# Designing a minibinder for a MarR family regulator

How can a small protein grip a surface that is both greasy and charged? The target is a DNA-binding MarR family transcriptional regulator from Micrococcales. Its mostly helical site sets leucine, valine and isoleucine among arginines and acidic side chains, so a binder must cover hydrocarbon without stranding charges away from water.

Target sequence: MSSPTGEPDEQSTNGRSTTEERSSGYWYPHHQGATSVDVLNLLRRYRSAETDMRSRTRSSMNMNETDLIALRYLLKAQREDRVVLQRDLVRTLGVTSASVTALVDRLVKSGHVRREPHPNDRRAVIVVPTVDSDNEVRETLGAMHQRMIALVDGLDENELAAVAKFLGGMVSAVQASQSLDDELREVVREHNSGRGDSSPEHP

Starting binder, 78 residues: SMSKEEFKEYLKSVLKGQKEIFDEEEKKILERIYLSPHGKVLVFTKEEEEETLKKLNPEERRIFRRQLIYEALMDGWP

Here is the predicted structure of the unmutated complex.
Amino acid sequence: MSSPTGEPDEQSTNGRSTTEERSSGYWYPHHQGATSVDVLNLLRRYRSAETDMRSRTRSSMNMNETDLIALRYLLKAQREDRVVLQRDLVRTLGVTSASVTALVDRLVKSGHVRREPHPNDRRAVIVVPTVDSDNEVRETLGAMHQRMIALVDGLDENELAAVAKFLGGMVSAVQASQSLDDELREVVREHNSGRGDSSPEHP
Amino acid sequence: SMSKEEFKEYLKSVLKGQKEIFDEEEKKILERIYLSPHGKVLVFTKEEEEETLKKLNPEERRIFRRQLIYEALMDGWP
Repeated sequence: MSSPTGEPDEQSTNGRSTTEERSSGYWYPHHQGATSVDVLNLLRRYRSAETDMRSRTRSSMNMNETDLIALRYLLKAQREDRVVLQRDLVRTLGVTSASVTALVDRLVKSGHVRREPHPNDRRAVIVVPTVDSDNEVRETLGAMHQRMIALVDGLDENELAAVAKFLGGMVSAVQASQSLDDELREVVREHNSGRGDSSPEHP
Repeated sequence: SMSKEEFKEYLKSVLKGQKEIFDEEEKKILERIYLSPHGKVLVFTKEEEEETLKKLNPEERRIFRRQLIYEALMDGWP
């Protein structure tokens, strides 16, 4: 049963153990389920806060959600010195070619990207973020990122290990659900094929 | 891919956008680090990061590590 606060009644006490007692929510590793519930509630709250932040960023940059996803992808490729073709966005974004053309048109009009002809393939169009696009993103999110950098930089080795263990475990749990879906799909396929071979099929 | 001159202009724009995080002296240090032998990308391999860190004094290491954290945050932003 989830608990939205997870706060113990004795929150006013401090300085007790080597596990660093926290004033808010009385953070103590062995607390009965409430500590676990607090962490899960914080993860849920973080996801909600991140969703709100993404909405504010889109509004600040006058972009819809798909535009921002595309720009993020293009900026990441630029940091990696990797060329992105307009047609690559079709696969990456999972939208139609017409939708990508309209999207790129909007980003060109807003000054966030430009098109370049491909030097060796006249049918190919390269999409490149403008010099100022990365700067705008960094400026828009600067104060938030400064606080996040300070947070991460302030975690000691034990704290980093605990966070990594938790987040890594959560990622693995979610990915195992995908693997189960794949396995179920294979069982159905084997059943329909008359069961000549029980070996798993590769996707 | 970007030429060295194109990368230099790109890097200047990136550093300008980081004014909330790094002061002018720290940005000069970052510019020097990123224009060194790896100077065509903002994203280093783990090996390149380790090699770079070995060449830096403690203050420069602190600044570079903060930049590495920041680039990881930029990968995850909306």

All structures and binding effects here are computed rather than measured. Each step makes one or more swaps in the parent, the best binder so far.

## 1. What do E20S+P78L do?

Binder E20, in helix 1, touches target G142 and hydrogen-bonds through its backbone to Q146. The binder's terminal P78 rests against target R54, T57 and L68.

Predicted binding is sharply reduced, and the parent stays. The variant has no reliable placement on the target, so neither swap can be singled out.

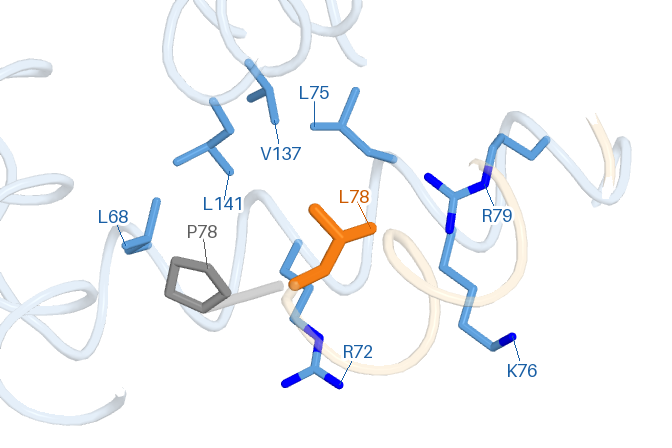
P78L overlaid on the parent's pose near target L68, R72 and L75, with the old side chain gray, the new one orange and target residues blue. Each close-up shows one of several predicted models, with close polar atoms joined by dashes; some don't hold up in repeat predictions, and the text doesn't count them.

## 2. How does Y10R fare?

Binder Y10, in helix 1, lies against target Q78 and R79 and hydrogen-bonds to D134.

The swap comes out behind in the prediction and is dropped. Arginine touches and hydrogen-bonds to target Q78 but loses the other partners. A positive charge probably suits the neighborhood of target R79 less well than an aromatic ring.

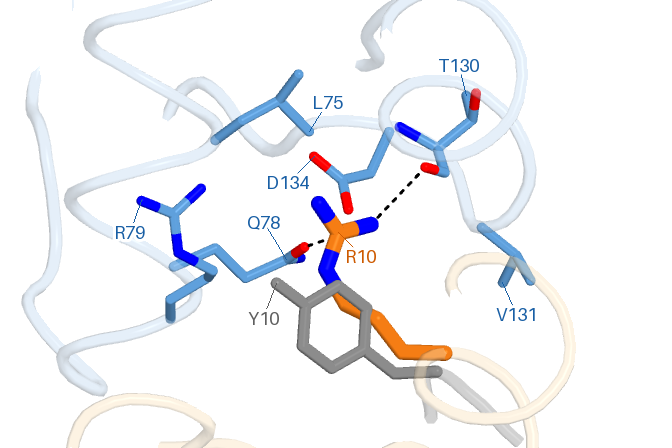
Y10R beside target Q78, R79 and D134.

## 3. What follows from K16P+R66A?

Binder K16, in helix 1, touches target N135, while binder R66, in helix 4, leans on target I149.

The pair brings a large predicted loss, with no dependable pose, and is discarded. Proline may disrupt the helix and alanine may uncover target I149, but their effects cannot be separated.

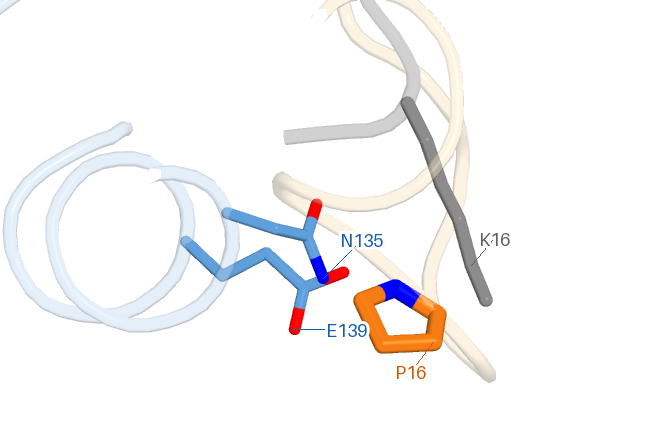
K16P overlaid on the parent's pose near target N135 and E139.

## 4. What happens with Y70E?

Binder Y70, in helix 4, contacts target R138, H145 and I149.

Predicted binding is improved, and this variant becomes the parent. Glutamate forms a salt bridge with target R138 and a hydrogen bond with H145, which binder M74 now touches too. Matching these polar partners apparently outweighs losing the ring's contact with target I149.

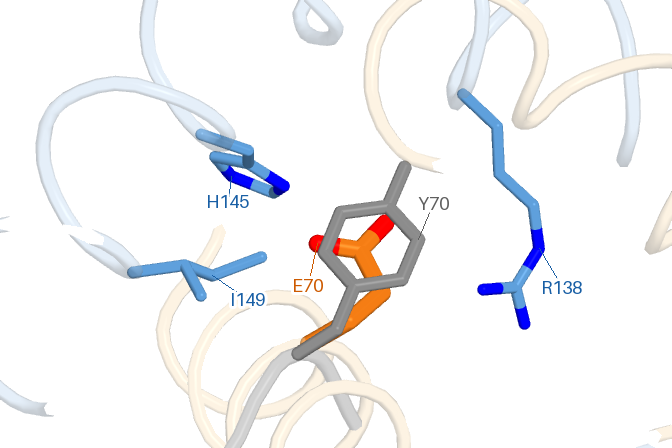
Y70E with target R138, H145 and I149.

## 5. What is the effect of G17K?

In the parent, binder G17 in helix 1 makes a backbone-to-backbone hydrogen bond with target E139.

The swap is predicted to weaken binding greatly and is not kept. No trustworthy pose emerges. Glycine likely allows a close approach that lysine obstructs, despite the acidic target residue nearby.

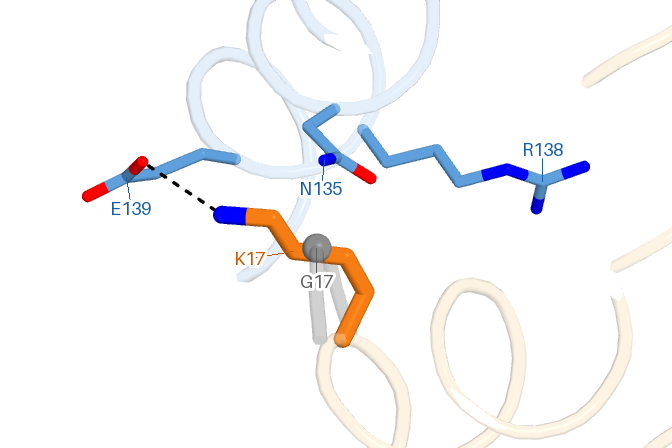
G17K near target N135, R138 and E139.

## 6. Where does M74A lead?

Binder M74, in helix 4, nestles against target V137, R138 and H145.

This variant falls far behind in the prediction, so methionine stays. The modelled placement is uncertain, but alanine presumably leaves a gap where the long, flexible, nonpolar side chain fits.

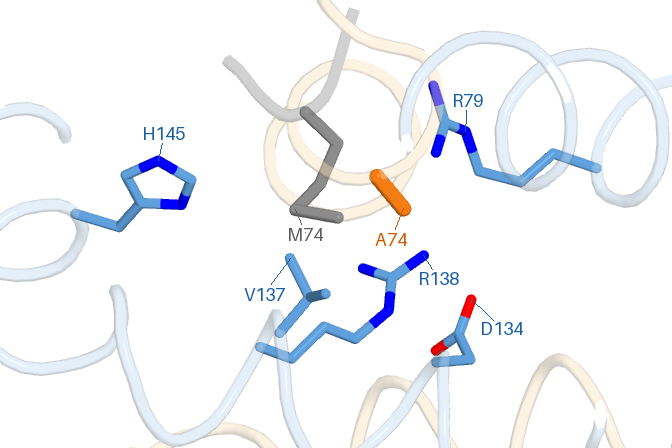
M74A overlaid on the parent's pose among target V137, R138 and H145.

## 7. How do K19L+D75N compare?

Binder K19, in helix 1, only grazes target E139. Binder D75, in helix 4, forms salt bridges with target K76 and R79.

Predicted binding is much reduced, and the pair is set aside. Leucine merely brushes target R138 and E139, while asparagine retains just a hydrogen bond to R79. Losing the charge pairing is a plausible cause, though neither swap is tested alone.

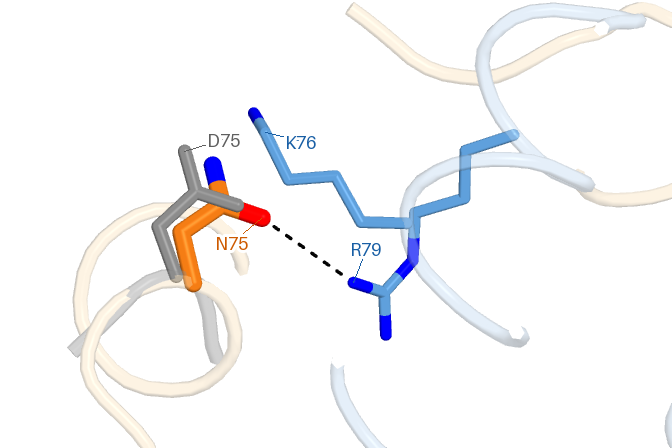
D75N facing target K76 and R79.

## 8. What does P78A change?

In the current parent, the binder's terminal P78 touches target R54.

The result is a predicted gain, and the swap is carried forward. Alanine contacts target L68 and R72 and hydrogen-bonds through its backbone to R54. Removing proline's ring may let the chain end settle more comfortably.

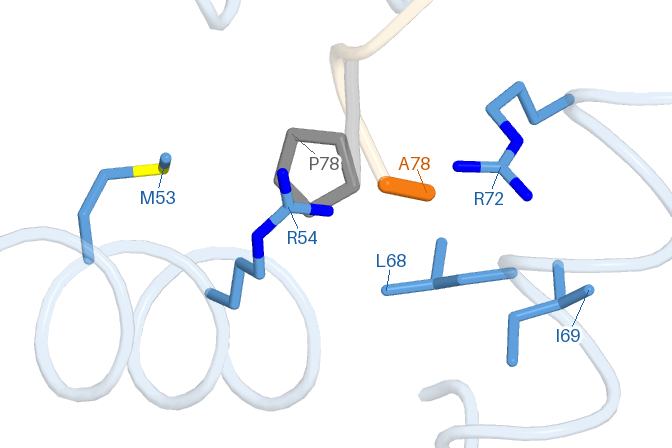
P78A among target R54, L68 and R72.

## 9. What about E20Q?

Binder E20, in helix 1, now rests against target G142.

Predicted binding is essentially unchanged, and the parent stays. Glutamine adds hydrogen bonds to the backbone of target E139 and A143, while binder Y10 loses contact with target D134. The new bonds may simply replace bonds to water.

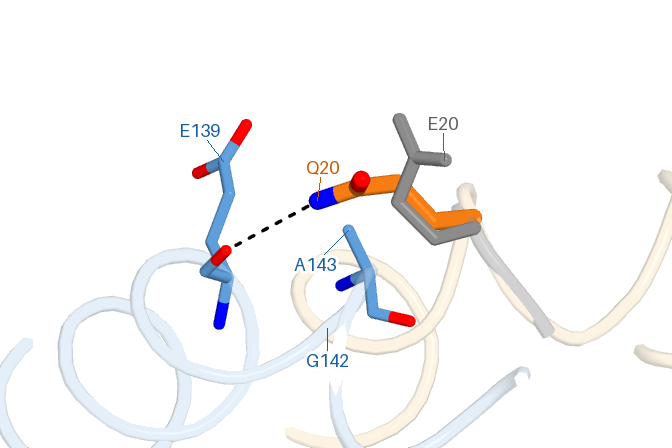
E20Q beside target E139, G142 and A143.

## 10. How do Q67W+I69V perform?

Both positions lie in binder helix 4, where Q67 skims target R138 and I69 meets target I149 and V152.

The prediction is about level, and neither swap is kept. Tryptophan makes little contact, and valine keeps target I149 but loses V152. This edge of the interface seems tolerant, although opposing effects could cancel.

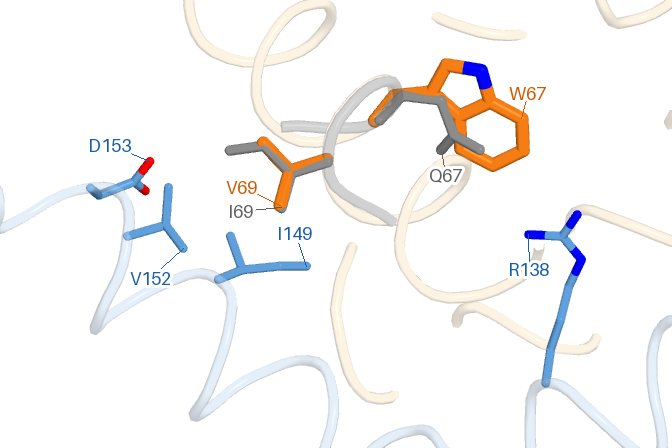
Q67W+I69V near target R138, I149 and V152.

## 11. What comes of E9K?

Binder E9, in helix 1, touches target V131.

Reversing the charge leaves predicted binding about the same, so glutamate remains. Lysine hardly reaches target V131, and elsewhere binder R66 gains a salt bridge to target D153. With no charged partner of its own, position 9 probably contributes little.

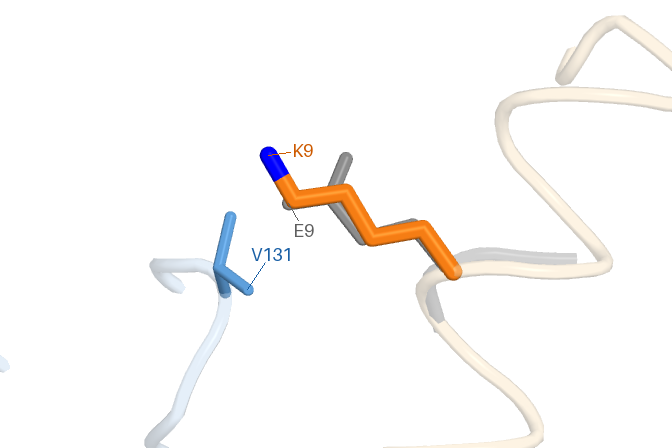
E9K next to target V131.

## 12. What does V14I do?

Binder V14, in helix 1, sits against target D134 and R138.

There is no clear predicted gain or loss, and the parent stands. Isoleucine keeps the same partners, suggesting room for an extra carbon but little reward for it. New polar contacts from binder Y10 and R66 bring no evident benefit.

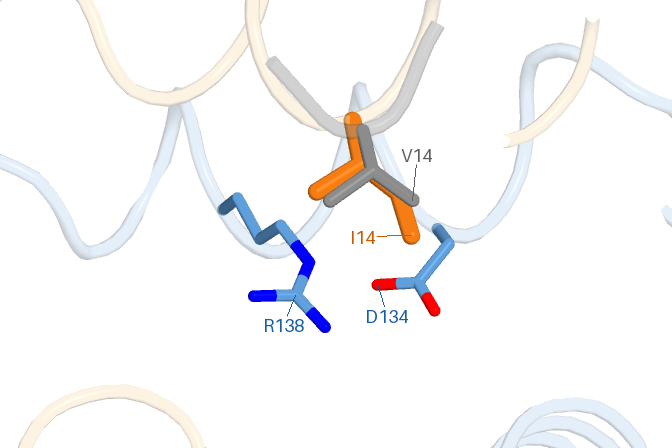
V14I against target D134 and R138.

## 13. How does S13L fare?

Binder S13, in helix 1, touches target V131 and hydrogen-bonds to its backbone, while its own backbone bonds to target N135.

Predicted binding holds roughly steady, and serine is retained. Leucine gives up those hydrogen bonds but still meets target V131, so nonpolar contact may compensate.

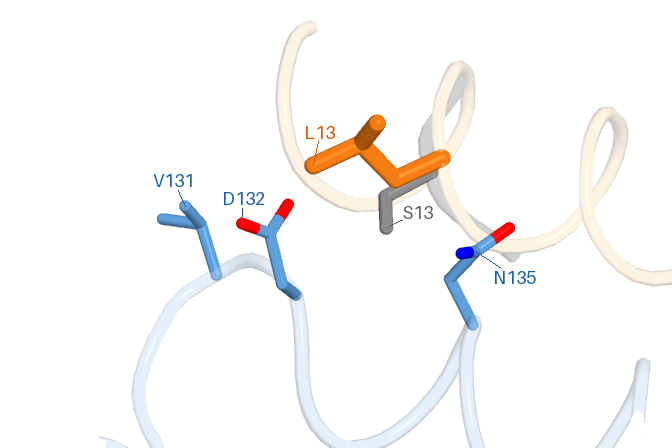
S13L near target V131, D132 and N135.

## 14. What happens with L42V+L73I?

Binder L42, in a loop, lies against target R79, and their backbones hydrogen-bond. Binder L73, in helix 4, contacts target H145 and M148.

Together the swaps are predicted to weaken binding markedly, and both are dropped. Valine keeps the backbone bond but loses the packing; isoleucine keeps its partners. Binder helix 1 also sheds contacts. Branching close to the backbone may fit poorly at either position.

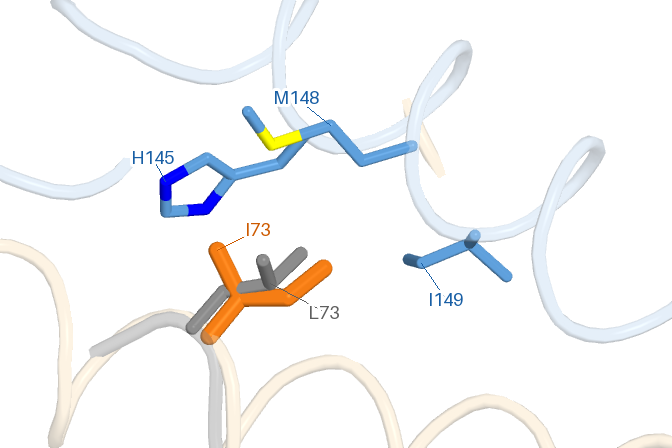
L73I beside target H145, M148 and I149.

## 15. What follows from Q18M+V43A?

Binder Q18, in helix 1, touches and hydrogen-bonds to target R138. Binder V43, in the loop, rests on target R79.

The pair comes out ahead in the prediction and becomes the parent. Methionine lies against target R138 without the hydrogen bond. Alanine touches target R79 and E80 and gains a backbone-to-backbone bond with R79. A smaller side chain may draw the loop closer, but the credit cannot be divided.

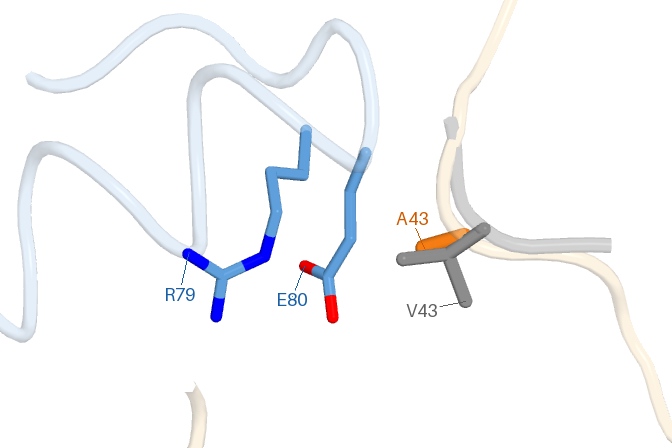
V43A with target R79 and E80.

## 16. What is the effect of Y10F?

By now, binder Y10 in helix 1 contacts only target Q78.

Predicted binding barely moves, so tyrosine stays. Phenylalanine touches target Q78, R79 and D134. Taken with step 2, this suggests that the ring matters more than the hydroxyl.

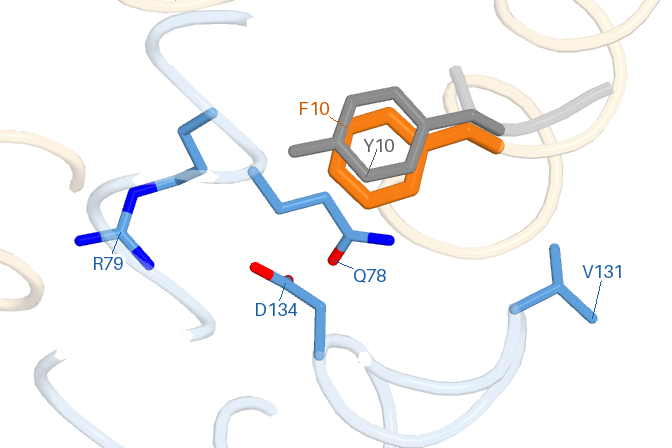
Y10F among target Q78, R79 and D134.

## 17. Where does L42E lead?

The binder's loop residue L42 still lies against target R79, with their backbones hydrogen-bonded.

A large predicted loss rules the swap out. Glutamate finds no stable contact, and binder M2, Y10 and S13 lose interactions too. Leucine's nonpolar shape probably seats the loop, and a negative charge may be repelled by target E80 and D81.

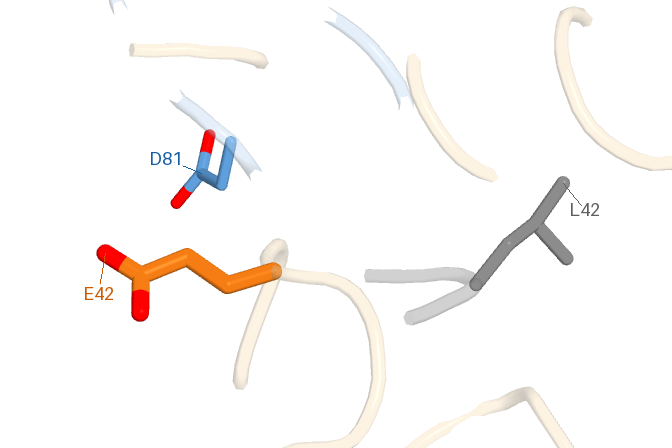
L42E near target D81, with the parent binder overlaid on the new pose.

## 18. What does K40D change?

Binder K40, in the same loop, makes only glancing contact with target D81.

Predicted binding drops steeply, and the parent is kept. Aspartate has no lasting partner, and binder L42 and A43 lose their backbone bonds to target R79. Lysine's sparse contacts do not explain so large an effect, but repulsion from target D81 could displace the loop.

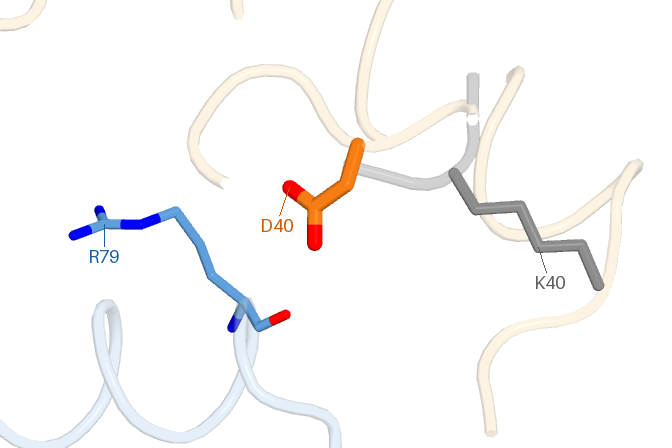
K40D near target R79, with the parent binder overlaid on the new pose.

## What does this target want from a binder?

The best design is the variant from step 15, carrying Q18M+V43A+Y70E+P78A. It comes out far ahead of the start in predicted binding, with a confidently modelled interface.

Final binder: SMSKEEFKEYLKSVLKGMKEIFDEEEKKILERIYLSPHGKVLAFTKEEEEETLKKLNPEERRIFRRQLIEEALMDGWA

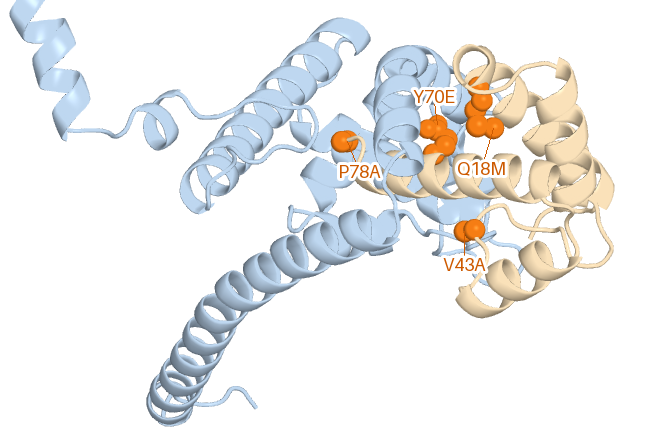
The final complex, with the target pale blue, the binder pale orange and side chains that differ from the start as orange spheres.

Along binder helix 4, the predictions favor acidic side chains facing the target's basic ones: E70 pairs with target R138, E71 with R79 and R138, and D75 with K76 and R79. They also favor a long nonpolar residue at binder position 74. Binder I21, L73 and W77 cover further nonpolar surface, though their individual contributions are untested.

Elsewhere in the binder, the predictions favor glycine at 17, alanine over proline at 78, an aromatic ring at 10, and M18 together with A43. The loop does best with K40 and L42, in a pose that bonds its backbone to target R79. Binder positions 9, 13, 14 and 20 tolerate some change with no predicted reward.

The swaps to avoid, by these predictions, are those that crowd binder position 17, shrink 74, put arginine at 10, or add acid at 40 or 42. Negative charge appears to help where it meets a positive partner directly, and to hurt in the loop beside the target's own acidic residues.